Scientist: The target is the mobile element protein from Deinococcus, or possibly one domain of it: MRNANPQLWEFAVQIAIHHDDPATHTVAAIGFYKALVHLGVKEVRRCIQRLEKWRLKGQKIETPGRLLMHLLNEKARAATGFNINDLGTEPGAVLS

The starting minibinder is: MSKNTIRLSATDPKTGDTAELAYDPDTKTVSLRISDEPGIFVAPVDFEKDPEKSLRNLNFILANARYVFGDQVDEFAKLIQ

Modelled complex:
Amino acid sequence: MRNANPQLWEFAVQIAIHHDDPATHTVAAIGFYKALVHLGVKEVRRCIQRLEKWRLKGQKIETPGRLLMHLLNEKARAATGFNINDLGTEPGAVLS
Amino acid sequence: MSKNTIRLSATDPKTGDTAELAYDPDTKTVSLRISDEPGIFVAPVDFEKDPEKSLRNLNFILANARYVFGDQVDEFAKLIQ
């Protein structure tokens, strides 16, 4: 993927590695990158903190990357009307 | 936090937010605090005990912090490795 913002891409990759199986992290990172572009770093950080709070309360989370993407999709629908997979990689872009 | 804590502080020029990135060698933890966020990111970084987990935790926190600190995170990382 050509990446206009390499710092956001690196963060997306590290989110994926931290929450998913390293063997699949590149695919997951695309979704997290779209979330960073369309929701912003602060909103993505808030979603990560929600996951961390649940884990600290003793919730066993078997697929933390999928749960995080679920939270991000809720925010994406609220902000843009679209799920993250329907968004492009440029600010404001929607895939038709 | 100990007197030997390694710290970076910065202000995000886009938002005016302040941030602190720190390593406490007594507890062997890295932390990131951003002024307008209610929580902090804290993770163990102990290369003697678990080098692979330490690298993953460090890389995650530094990637989170790079948005505010830019290339300064690389110098921070050298000081704690």

Colleague: Every structure and change in binding here is a prediction, not a measurement.

Scientist: What happens with the binder substitutions D to F at position 36, I to F at 40 and F to L at 41?

Colleague: They are predicted to diminish binding. Two loop positions turn aromatic and a strand loses a ring, but neither design docks reliably, so contacts cannot say why.

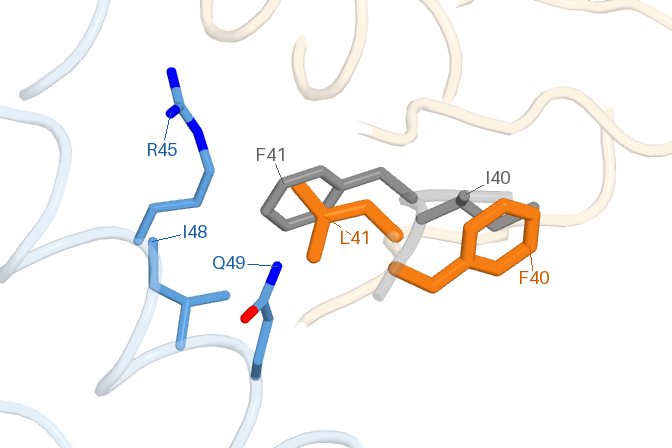
F to L at 41 and I to F at 40 near target R45, I48 and Q49, with old side chains gray, new ones orange and target residues blue. These views use one predicted model apiece and draw its polar contacts as dashes; the text goes by what most predictions agree on, which may be fewer bonds.

Scientist: Back on the starting design, what about T to Y at position 11, I to L at 34 and L to D at 79?

Colleague: Predicted binding diminishes. These strand and helix changes leave the binder without a dependable placement.

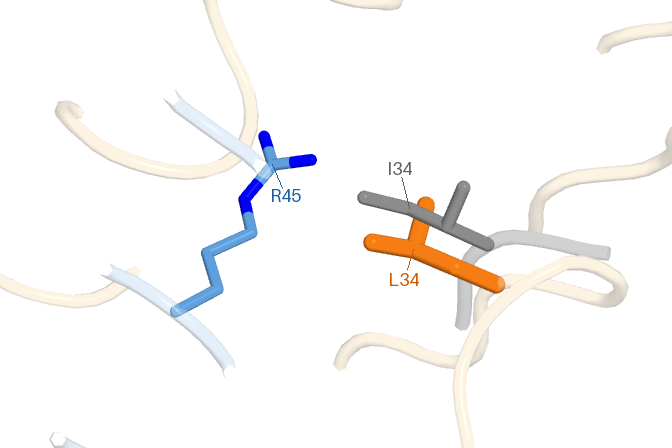
I to L at 34 near target R45.

Scientist: And D to L at position 17 with F to W at 60?

Colleague: Binding is predicted to stay about level. Removing a strand's charge and enlarging a ring on the first helix settles no binding mode, and neither change is kept.

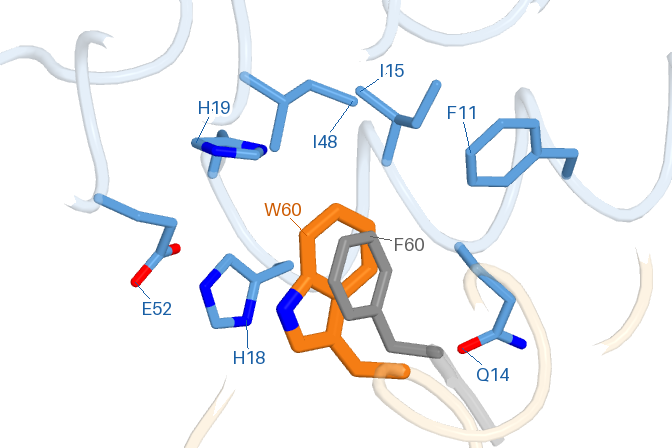
F to W at 60 near target F11, Q14, I15 and H18.

Scientist: What about I to T at position 40 and Y to W at 67, both in loops?

Colleague: Predicted binding hardly changes and docking stays uncertain, so the starting design remains the current lead.

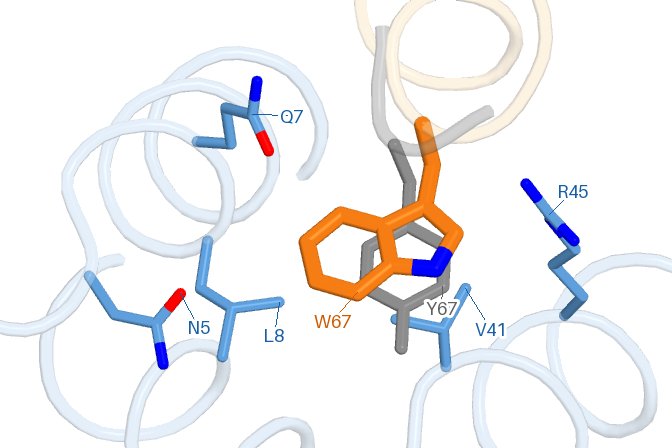
Y to W at 67 near target Q7, L8 and V41.

Scientist: D to T at position 17 with R to Y at 56?

Colleague: That is predicted to diminish binding. A strand and the first helix each lose a charge, with no trustworthy contacts to interpret.

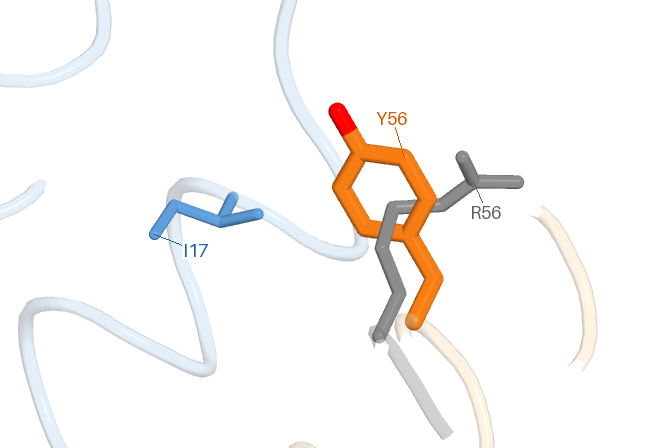
R to Y at 56 near target I17.

Scientist: Along that helix, how about A to Q at position 63, N to D at 64 and R to H at 66?

Colleague: Diminished binding is predicted. This stretch becomes more negative, but where it would meet the target is unresolved.

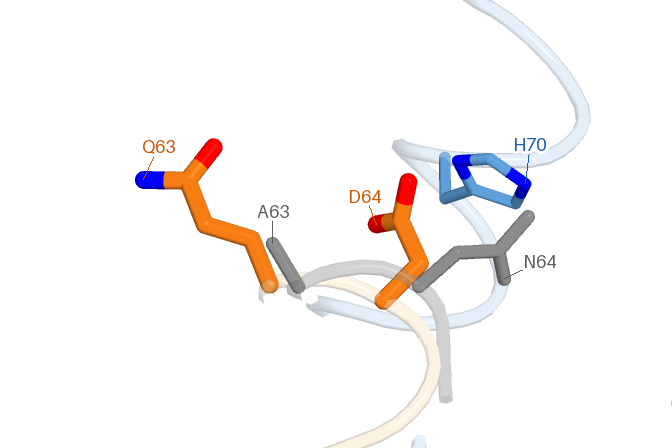
N to D at 64 and A to Q at 63 near target H70, with the old binder overlaid on the new pose.

Scientist: F to L at position 60 with N to W at 64?

Colleague: Modelled binding diminishes. The helix loses one aromatic side chain and gains another a turn away, still without a clear docking site.

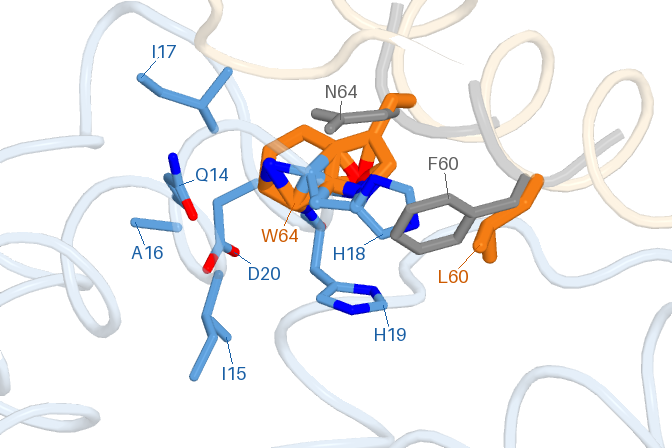
F to L at 60 and N to W at 64 near target Q14 through D20, with the old binder overlaid on the new pose.

Scientist: D to Y at position 36 and G to Q at 39?

Colleague: The pair is predicted to diminish binding. The loop gives up an acid and a flexible glycine, but placement is too uncertain to blame either.

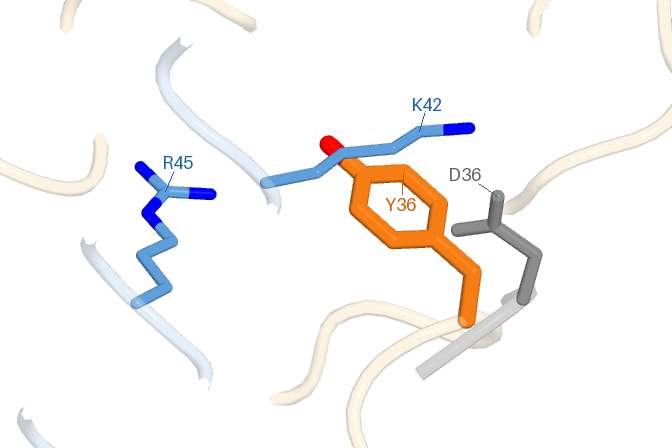
D to Y at 36 near target K42 and R45.

Scientist: F to R at position 60 with N to M at 64?

Colleague: This diminishes predicted binding, again with no reliable contacts for the helix. The starting design is still the current lead.

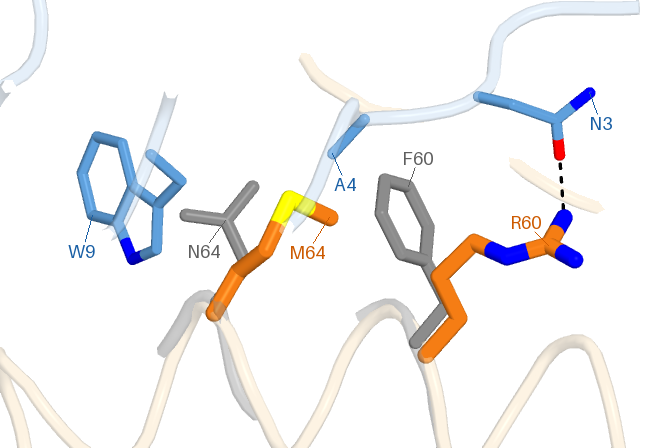
F to R at 60 and N to M at 64 near target N3, A4 and W9, with the old binder overlaid on the new pose.

Scientist: What about V to A at position 42 and V to P at 68?

Colleague: They are predicted to boost binding greatly, giving a new current lead with a well-defined pose. Yet binder A42, on the fourth strand, makes no lasting target contact, and P68, in a loop, only grazes target R45. A smaller side chain and a stiffer loop may help position their neighbours, though neither substitution can be credited alone.

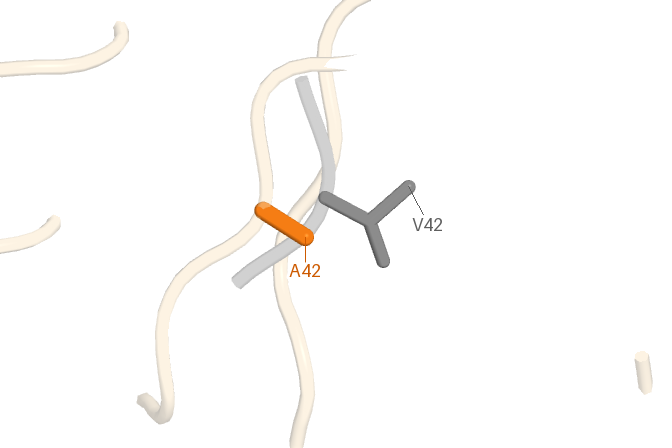
V to A at 42, with no target residue close enough to draw.

Scientist: Building on that, I to Q at position 34, D to Y at 36 and F to H at 60?

Colleague: Predicted binding diminishes sharply, and the defined pose is lost. In the current lead, binder I34 rests against target R45, D36 forms a salt bridge with target K42, and F60 nestles against target Q14, I15, H18 and H19. Removing the acid and making both hydrophobic residues more polar probably undermines these contacts.

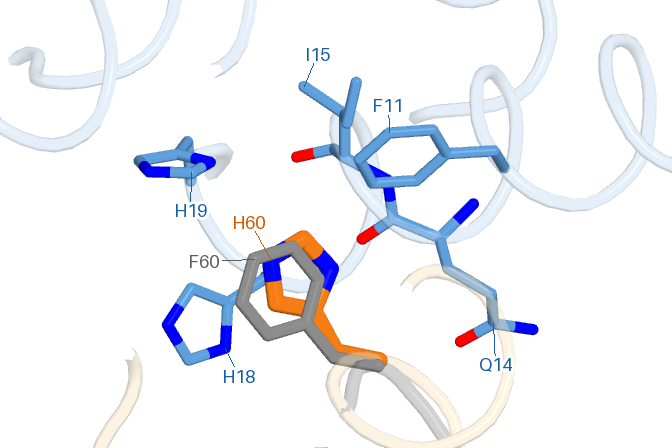
F to H at 60, overlaid on the earlier pose near target Q14, I15, H18 and H19.

Scientist: G to D at position 39 with Y to W at 67?

Colleague: Binding is predicted to diminish. Binder G39 only brushes target Q49, whereas D39 lies against it and forms a salt bridge with target K53. Binder W67 keeps tyrosine's contacts with target Q7, L8, V41 and R45 and adds N5, while binder A63 gains target F11. These added contacts do not explain the decline.

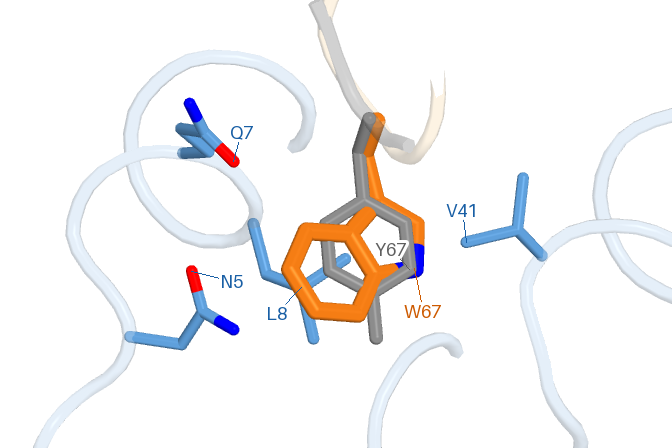
Y to W at 67 near target N5, Q7, L8 and V41.

Scientist: I to Q at position 34, P to E at 38 and N to S at 59?

Colleague: They greatly diminish predicted binding, and docking becomes unreliable. Binder P38 and N59 only skim target Q49 and Q14, respectively. Glutamine may suit the hydrocarbon stem of target R45 less than isoleucine does, or losing proline may loosen the loop.

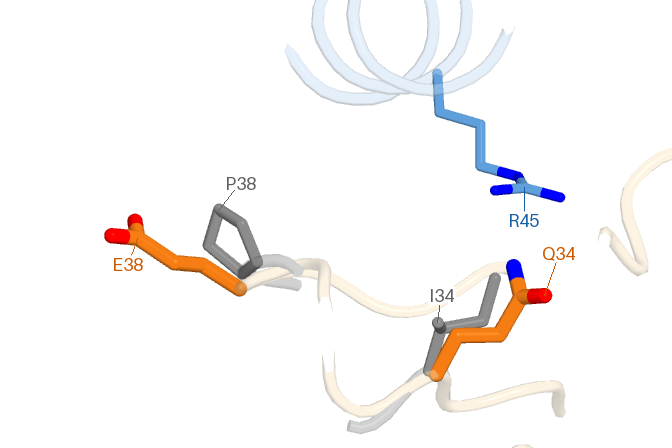
I to Q at 34 and P to E at 38, overlaid on the earlier pose near target R45.

Scientist: How about R to W at position 56 and D to Q at 71?

Colleague: The prediction is diminished binding. Binder W56 keeps arginine's contact with target I17 and reaches P22, and binder A63 gains target F11, while position 71, on the second helix, loses a faint touch on target Q7. The contacts offer no clear cause.

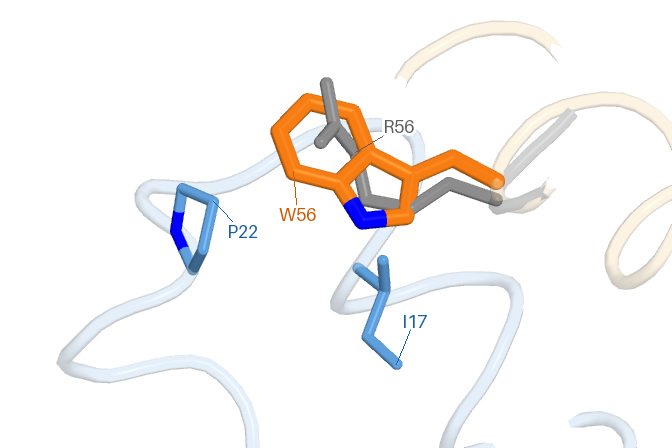
R to W at 56 near target I17 and P22.

Scientist: N to T at position 57, F to S at 60 and D to S at 71?

Colleague: Modelled binding diminishes steeply, leaving no dependable pose. Binder N57 and D71 have only glancing contacts, with target H18 and Q7, so the likeliest cause is that little serine cannot cover the surface that F60 does. This round does not isolate that, though.

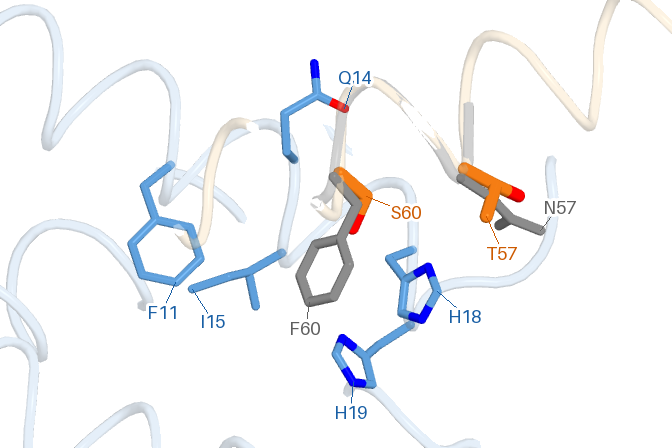
F to S at 60 and N to T at 57, overlaid on the earlier pose near target Q14, I15 and H18.

Scientist: A to F at position 43, N to Y at 64 and Y to N at 67?

Colleague: Together they are predicted to diminish binding. Binder F43 gains target H18. Binder Y64 adds contacts, including target I48 and Q49, but drops one of asparagine's hydrogen bonds to target R45. Binder N67 keeps the backbone hydrogen bond to R45 but loses the ring's packing against target Q7, L8 and V41. Binder I34 and F41 also come off R45, and I40 loses its bond to target Q49, so the rearrangement seems to cost more than it gains.

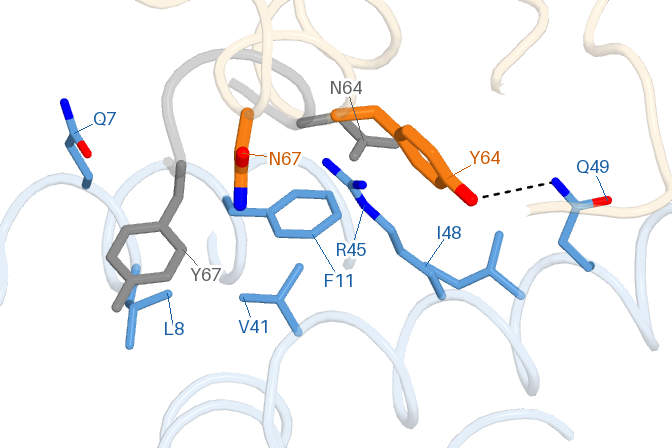
Y to N at 67 and N to Y at 64 near target Q7, L8, F11, R45 and Q49.

Scientist: G to T at position 39, A to Y at 63 and R to T at 66?

Colleague: Binding is predicted to diminish greatly, and the binder has no clear placement. Its A63 sits against target E10 and Q14, where tyrosine may not fit. Shortening R66, which leans on target Q7, or replacing the loop glycine could also contribute.

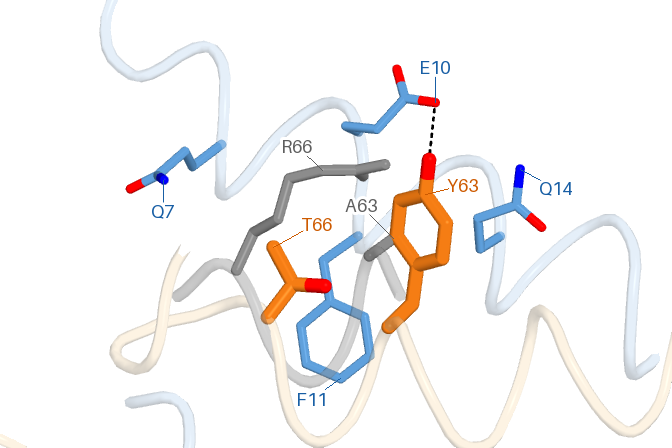
A to Y at 63 and R to T at 66 near target Q7, E10, F11 and Q14.

Scientist: A to L at position 10, I to V at 40 and L to R at 55?

Colleague: These are predicted to boost binding, and this becomes the current lead. Binder V40 keeps isoleucine's backbone hydrogen bond with target Q49, while strand position 10 and helix position 55 have no persistent target contact before or after. Binder A63 gains target F11, but that also happens in losing rounds, so the benefit may be indirect.

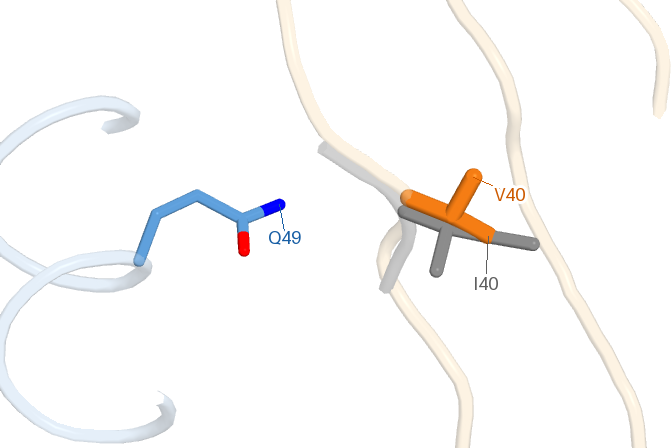
I to V at 40 near target Q49.

Scientist: Which design is best overall?

Colleague: That one, carrying L10, V40, A42, R55 and P68, with a confidently modelled interface and predicted binding far above the start: MSKNTIRLSLTDPKTGDTAELAYDPDTKTVSLRISDEPGVFAAPVDFEKDPEKSRRNLNFILANARYPFGDQVDEFAKLIQ

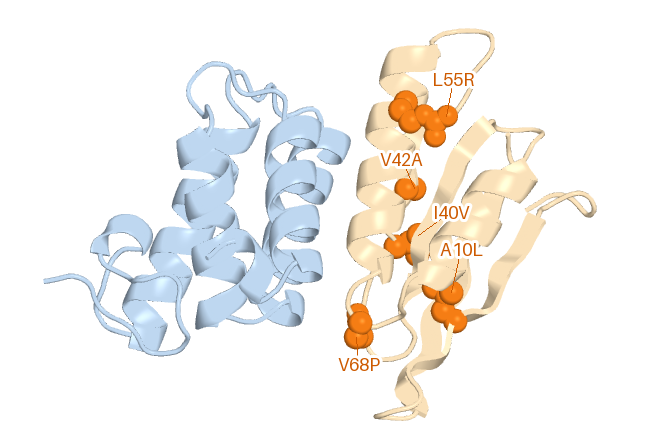
The final complex, with the target pale blue, the binder pale orange and side chains differing from the start as orange spheres.

Scientist: So what does this target want from a binder?

Colleague: The predictions favor aromatic rings against its helices: binder F60 on target Q14, I15, H18 and I48, Y67 on target Q7, L8 and V41, and F41 on target R45, I48 and Q49. Small A63 fits against target E10, F11 and Q14, while the long side chains of R56 and R66 reach target I17 and Q7.

The target's basic residues are met by acids, binder D36 for K42 and E37 for R45. Target R45 also takes hydrophobic packing from binder I34 and hydrogen bonds from N64 and Y67, and target Q49 takes a backbone hydrogen bond with V40.

The predictions also favor keeping binder A42 and P68 together, despite their scant contact. They disfavor designs with polar residues at 34 or 60, bulk at 63 or 64, or no acid at 36, although each lesson comes from combined substitutions. Extra contacts alone do not ensure better predicted binding.